Engineer: A strand glutamate sits among nonpolar side chains at this site on ThiS, a sulfur carrier protein from Sphingomonadales. We start from a 94-residue minibinder.

Target: MEKPYMAAGRQAQRRLMVYDGTASIRVNGSHRRVRQGMTVAELALELGLEPTRVAVERNLEIVPRSTLAEVVIQDGDDFEIVTFVGGG

Starting binder: SAEELAREAARRLREKAGEGSLEEMEQIVYILLARAGIDAKRYPKKFADVRKKAEKLLERGRSPEELAELFGDLIAEIVKENPEKAEEIRRIIQ

Predicted complex (target, then binder):
């Protein structure tokens, strides 16, 4: 009878599978939950901002605007996001 | 003093700007002001003047440190108009 607990690793994966699928972050000082896999560009859009017209600091580092669609948000990220002064 | 704030801000700007470009310095200043609760839209002329000076420096091949000094001066000028924010700005710069 082969029912060895090869499931030890499966137990750990089960805990990962029940994870709620969200990341907890801060944006401009306020707590926010976002879906796993969300990019910074998507976050800006959820905030009602244009990704091409924002300045973003993630964990105290500037995020180049050209990369916003490629940077995946991580649990615990701290963002400052502001709109550029237009026409100015 | 305003001179001390300008120098500390310039130092911090140079530390944070990876390439030291005009765009990077400007982005950092926008974010710093926002964190301190200062609306950059209130200072369009100050930003325009600094941008013109920065472009002139770049045309002459001047260093990113000189760009940082220009933007440090900008921060100090804005803090003079917002003295209640000075402590927060200094904390952010540290």
């Amino acid at each position: 009878m082969e029912k060895p607990y090869m499931a030890a690793g499966r137990q750990a994966q089960r805990r990962l599978m029940v994870y709620d699928g969200t990341a907890s972050i801060r944006v401009n000082g306020s707590h926010r939950r976002v879906r796993q896999g969300m990019t910074v560009a998507e976050l800006a859009l959820e905030l009602g901002l244009e990704p091409t017209r924002v300045a973003v600091e993630r964990n105290l580092e500037i995020v180049p605007r050209s990369t916003l669609a490629e940077v995946v948000i991580q649990d615990g990220d701290d963002f400052e996001i502001v709109t550029f002064v237009g026409g100015g | 003093s305003a001179e001390e704030l300008a120098r500390e801000a310039a130092r911090r700007l140079r530390e944070k700007a990876g390439e030291g470009s005009l765009e990077e310095m400007e982005q950092i200043v926008y974010i710093l002001l926002a964190r301190a609760g200062i609306d950059a839209k209130r200072y369009p002329k100050k930003f325009a003047d600094v941008r013109k000076k920065a472009e002139k420096l770049l045309e002459r091949g001047r260093s990113p440190e000189e760009l940082a000094e220009l933007f440090g001066d900008l921060i100090a000028e804005i803090v003079k108009e917002n003295p209640e924010k000075a402590e927060e700005i200094r904390r952010i710069i540290q």

How do they meet?

Analyst: That glutamate, target E57, forms salt bridges with binder K16 and R35. The binder's second helix lies across target A55, I62, V82 and F84, and its E23 pairs with target R65. All structures and binding changes here are computed, with no measurement to confirm them.

Engineer: What's the likely effect of E81->N, in the binder's fourth helix?

Analyst: Likely no real change. Neither side chain keeps contact with the target. Binder Y30 gains a hydrogen bond to the backbone of target V85, without evident benefit, so the starting design remains the current lead.

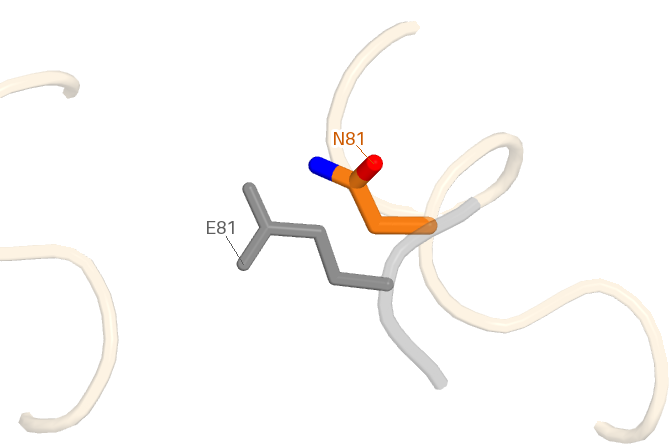
E81->N, with the old side chain gray and the new one orange; target residues, blue in these close-ups, are too distant to appear. These views use one predicted model apiece and draw its polar contacts as dashes; the text follows the consensus of the predictions, so the two can differ.

Engineer: Describe the change in predicted affinity from I31->F, in the second helix.

Analyst: Predicted affinity holds steady. Isoleucine rests against target A55, V56, E57 and E80. The larger ring also reaches I62 and V82, but binder R35 loses its packing on E80. There seems to be room for bulk but no reward, and I31 stays.

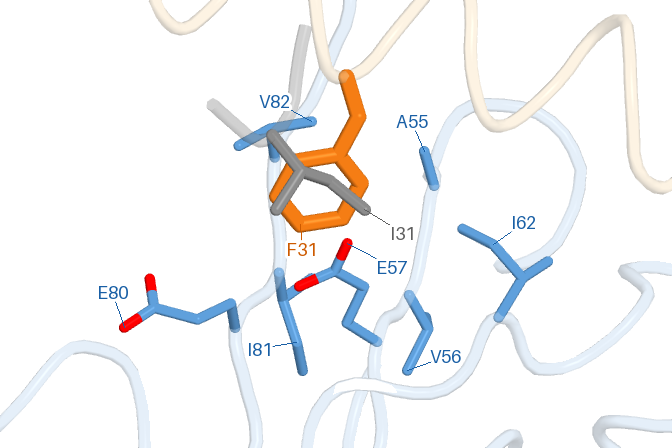
I31->F among target A55, V56, E57, I62, E80 and V82.

Engineer: Does the candidate with E23->I and I31->K improve binding?

Analyst: No, it's a predicted regression, with no reliable placement on the target. Isoleucine cannot keep the salt bridge to target R65, and lysine brings a charge into a largely nonpolar contact. Either could be responsible.

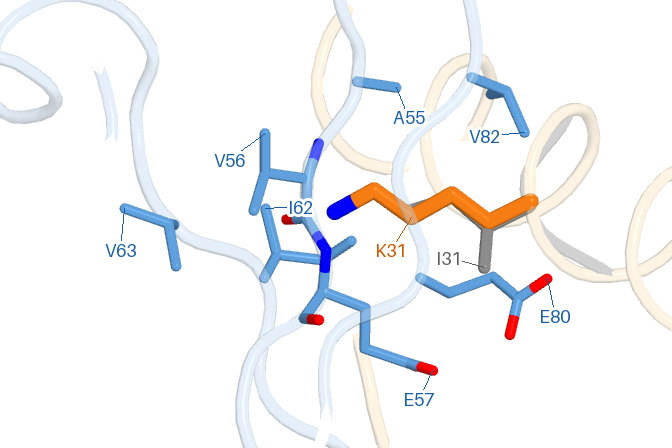
I31->K, laid onto the earlier design's pose, near target A55, V56, E57 and E80.

Engineer: Should Y30->W, also in the second helix, be avoided?

Analyst: Not necessarily; it's predicted to be neutral. Both aromatic rings lie against target F84, so the larger one apparently does the same job. Tyrosine stays.

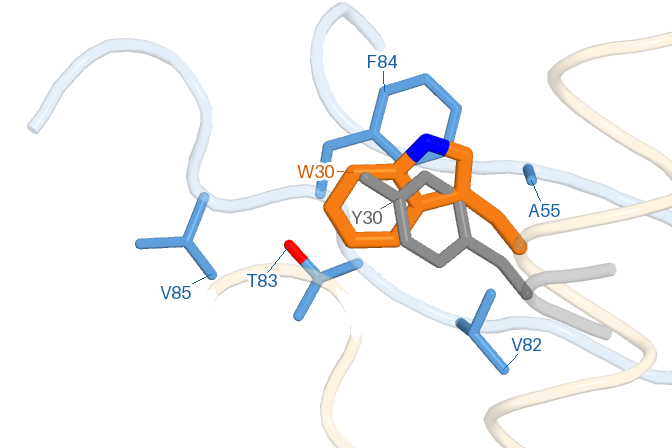
Y30->W beside target V82, F84 and V85.

Engineer: With R35->H and R51->Y, does the binder hold more tightly or more loosely than the current lead?

Analyst: Neither; it's expected to bind about as well, and isn't kept. Histidine gives up the salt bridge to target E57 but still packs against E80, while Y51, in the third helix, only grazes target F84. Binder E23 and Q27 gain hydrogen bonds to the target backbone, which may offset the loss.

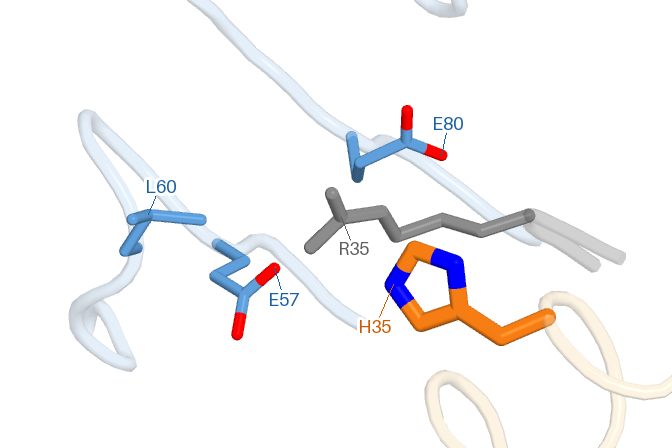
R35->H near target E57, L60 and E80.

Engineer: What's the likely effect of K16->Y with R51->W?

Analyst: Likely a loss in predicted binding, and the docking becomes uncertain. From the first helix, K16 pairs with target E57 and hydrogen-bonds to the backbone of L60, whereas R51 has no lasting contact. Losing the lysine's charge is a plausible cause, though the bulky tryptophan cannot be cleared.

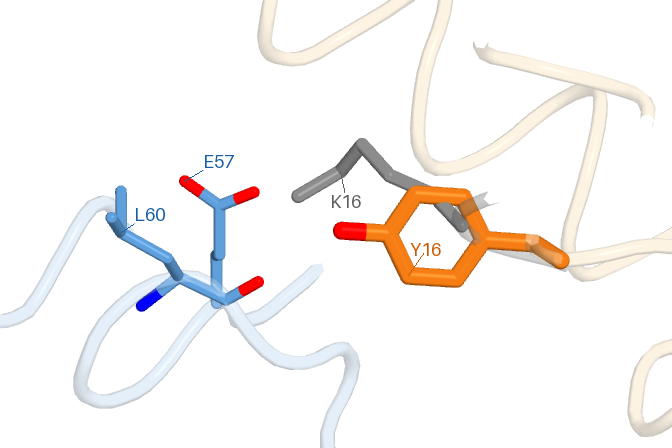
K16->Y, laid onto the earlier design's pose, near target E57 and L60.

Engineer: How does predicted affinity change with R35->G?

Analyst: It falls, and no dependable binding geometry emerges. Glycine removes both the salt bridge to target E57 and the packing on E80. The histidine candidate manages without that bridge, so lost packing or a more flexible helix may matter too.

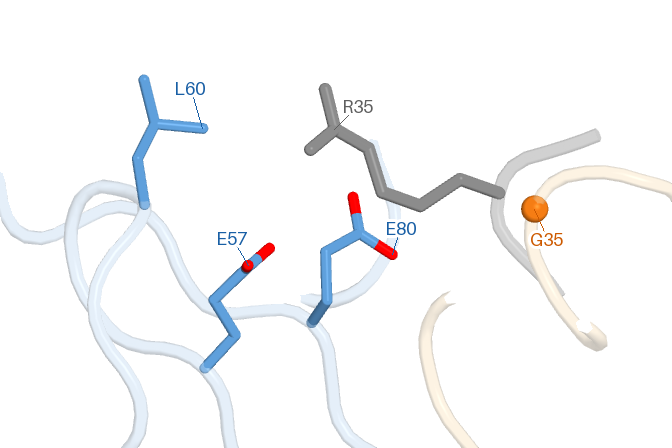
R35->G near target E57, L60 and E80.

Engineer: Is E23->M with Y30->R an improvement?

Analyst: No, a predicted step backward, leaving the binder's position in doubt. Methionine lacks the charge that pairs with target R65, and arginine replaces the ring against target F84. Both losses could hurt, and this candidate cannot separate them.

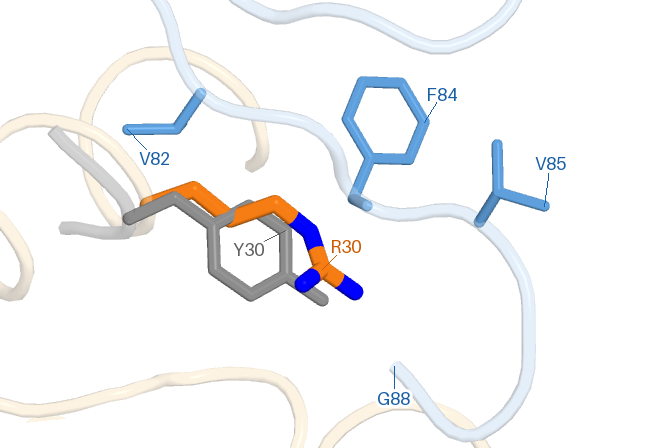
Y30->R near target V82, F84 and V85.

Engineer: Should E88->K, in the binder's fifth helix, be avoided?

Analyst: Not necessarily; the prediction is neutral. Neither residue engages the target, which probably explains why reversing the charge matters little. Elsewhere, binder E23 gains packing on target R65 and binder A34 loses it on target V82. The current lead stands.

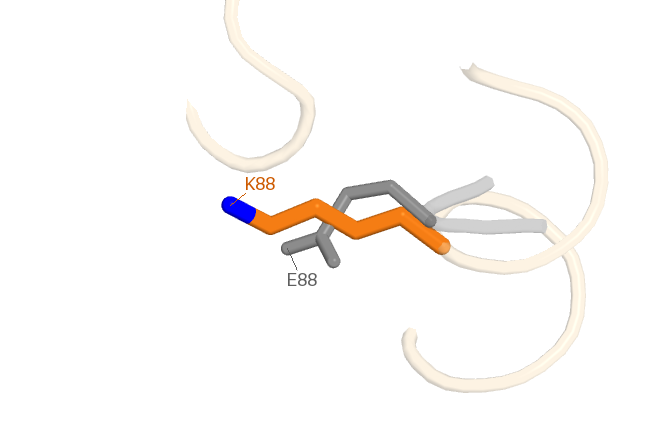
E88->K, with no target residue near enough to draw.

Engineer: Does R12->F, in the first helix, make binding tighter or looser?

Analyst: Neither, in the prediction. Arginine and phenylalanine both lack a steady target contact, so the new ring seems to have nothing to grip. It isn't adopted.

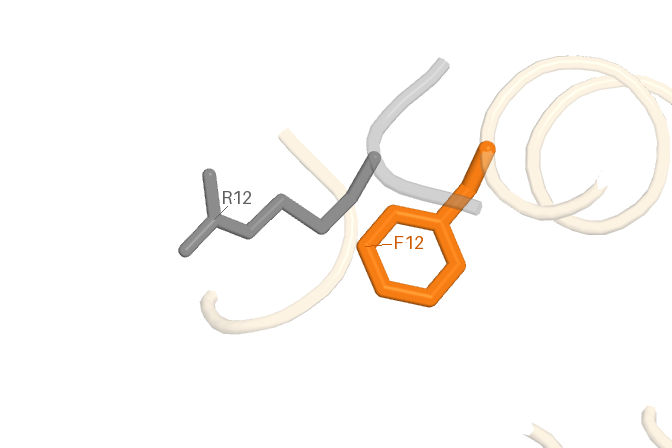
R12->F, with no target residue within drawing range.

Engineer: What's the likely effect of R35->E?

Analyst: Likely a drop in predicted binding, with no convincing docked arrangement. An acid replaces the base that faces target E57 and E80, presumably turning attraction into repulsion.

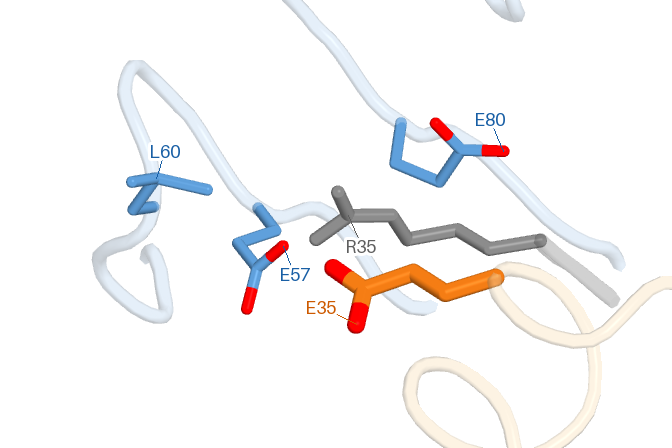
R35->E near target E57, L60 and E80.

Engineer: Describe the change in predicted affinity from R35->K with R51->K.

Analyst: Predicted affinity rises, and this candidate becomes the current lead. K35 keeps the salt bridge to target E57 and the packing on E80, while position 51 still has no steady contact. Binder E23 adds packing on target R65, and binder Y30 hydrogen-bonds to the backbone of target V85. The pose may settle better, but neither substitution can take the credit alone.

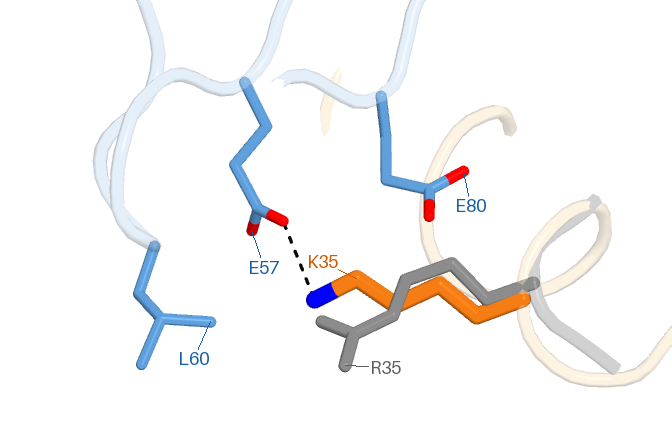
R35->K near target E57, L60 and E80.

Engineer: Does I31->P with A40->I improve on that?

Analyst: No, it's a large predicted regression, and the complex is poorly defined. Proline lacks the backbone hydrogen a helix needs, so it probably distorts the stretch lying against target A55, V56 and E57. Isoleucine also adds bulk in a binder loop where alanine just brushes target V85, and that may contribute.

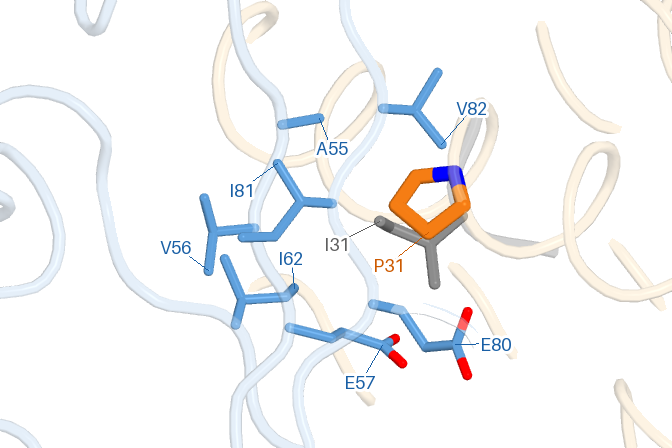
I31->P among target A55, V56, E57, I62 and E80.

Engineer: Should E24->L, in the second helix, be avoided?

Analyst: Not necessarily; it's neutral as modelled. Glutamate has no stable contact, while leucine reaches target I62. That is a reasonable nonpolar match, but it brings no clear gain and isn't carried forward.

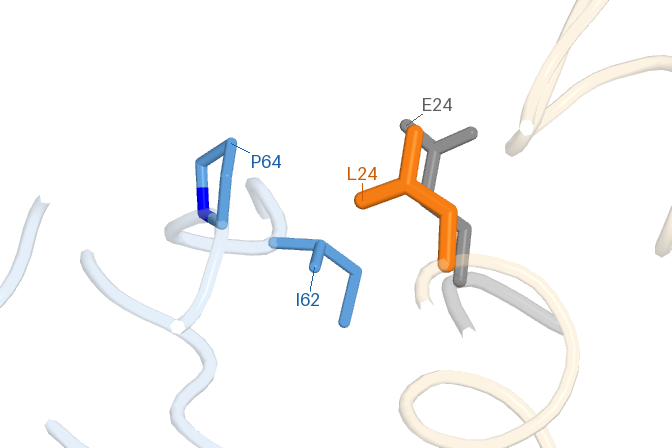
E24->L beside target I62 and P64.

Engineer: Is binding tighter or looser with E23->Q and K35->E?

Analyst: Much looser, by prediction, with no trustworthy pose. Glutamine removes the charge that pairs with target R65, and E35 again faces the acidic target E57 and E80. Glutamate at 35 is already unfavorable alone, so the glutamine's share is unclear.

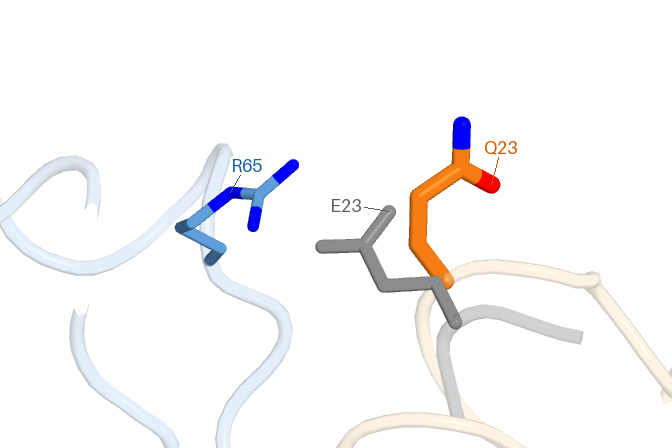
E23->Q beside target R65.

Engineer: What's the likely effect of I31->M with K41->F?

Analyst: Likely little difference, so the current lead stays. Methionine keeps isoleucine's contacts and adds target V82. In the loop, F41 touches target F84 as well as the V85 that lysine reaches. Binder E23 and Q27 pick up target S66 and P64 respectively, but binder Y30 loses its hydrogen bond and packing with V85. The gains and losses may cancel.

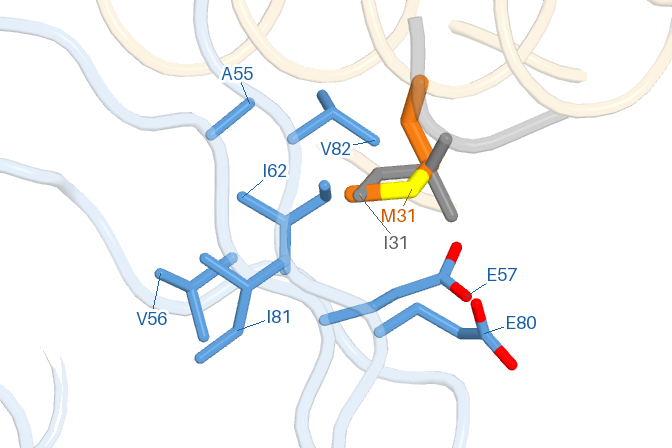
I31->M among target A55, V56, E57, E80 and V82.

Engineer: What happens to predicted affinity with A40->F?

Analyst: It holds steady. Alanine only skims target V85, whereas phenylalanine settles against V82 and F84. Binder Y30 again loses its hold on V85, which suggests that a ring in this loop trades one contact for another. A40 stays.

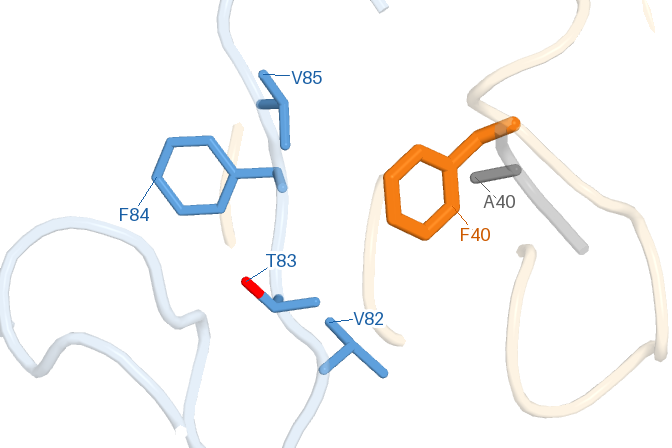
A40->F near target V82, F84 and V85.

Engineer: Does Q27->A, in the second helix, represent an improvement?

Analyst: Yes, a predicted improvement, and it joins the current lead. Glutamine lies against target A55, I62 and F84 and hydrogen-bonds to the backbone of V63. Alanine retains only A55 and I62, so the contacts alone don't explain the gain. Perhaps a small, helix-favoring residue suits this nonpolar patch better than a flexible amide.

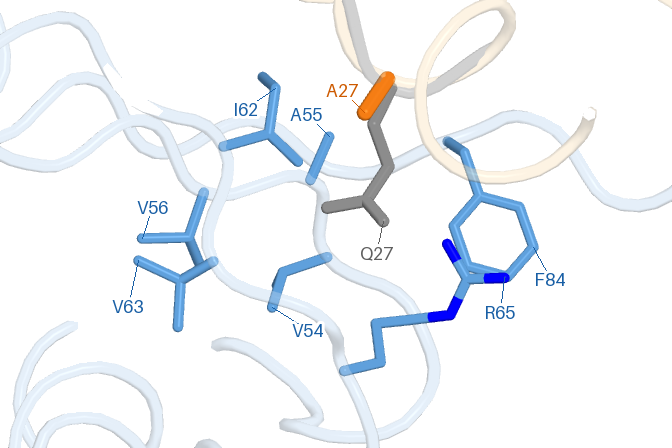
Q27->A among target A55, I62, V63 and F84.

Engineer: Should F47->L, in the third helix, be avoided?

Analyst: No, it boosts predicted binding and is kept. Phenylalanine makes no consistent target contact, but leucine packs against target V85, while binder K41 loses that contact. The smaller, branched side chain may fit the valine better.

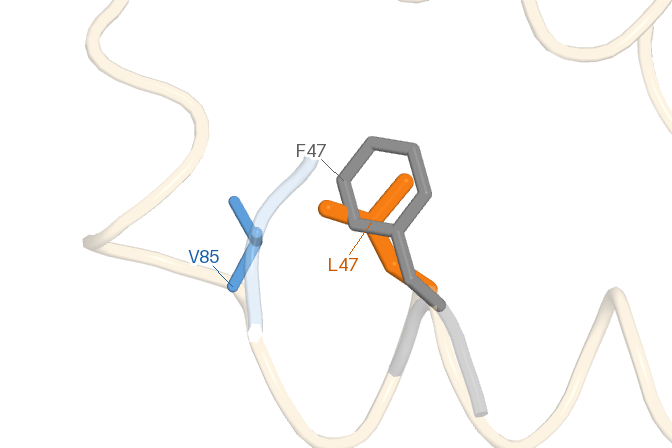
F47->L beside target V85.

Engineer: Which design is best overall?

Analyst: The one combining Q27->A, R35->K, F47->L and R51->K. It is predicted to bind far better than the starting design, with a confidently modelled interface.

Final binder: SAEELAREAARRLREKAGEGSLEEMEAIVYILLAKAGIDAKRYPKKLADVKKKAEKLLERGRSPEELAELFGDLIAEIVKENPEKAEEIRRIIQ

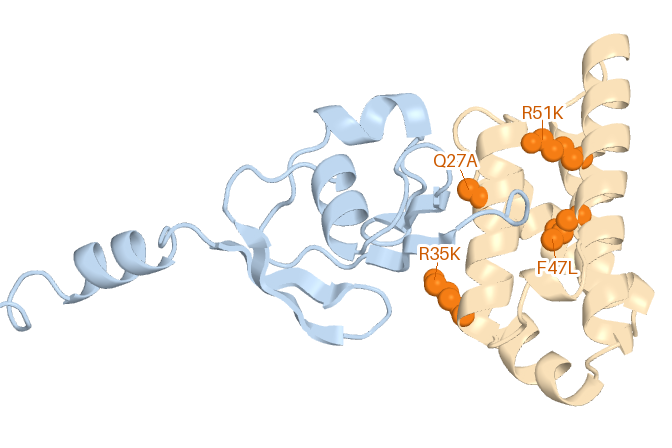
The final complex, with the target pale blue, the binder pale orange and the side chains that differ from the start as orange spheres.

Engineer: What does this target want from a binder?

Analyst: The predictions favor positive charge around target E57, supplied by lysines at binder 16 and 35, with K35 also packing on target E80. They favor a nonpolar helix face across target A55, V56 and I62: small A27, I28, and I31, where phenylalanine or methionine seems tolerated without gain. An aromatic ring at binder 30 suits target F84, which binder E26 also touches, and Y30 and L47 together cover target V85.

Glutamate at binder 23 is the cautious choice beside target R65. In the final model it packs there and hydrogen-bonds to the backbone instead of forming a salt bridge, and its replacements all come with other substitutions.

The predictions argue most directly against glutamate or glycine at binder 35. Proline or lysine at 31, arginine at 30 and tyrosine at 16 are suspect, though each appears only in a pair. Extra nonpolar contact from 24, 40 or 41 brings no clear predicted benefit, and neither do the substitutions away from the interface at 12, 81 and 88.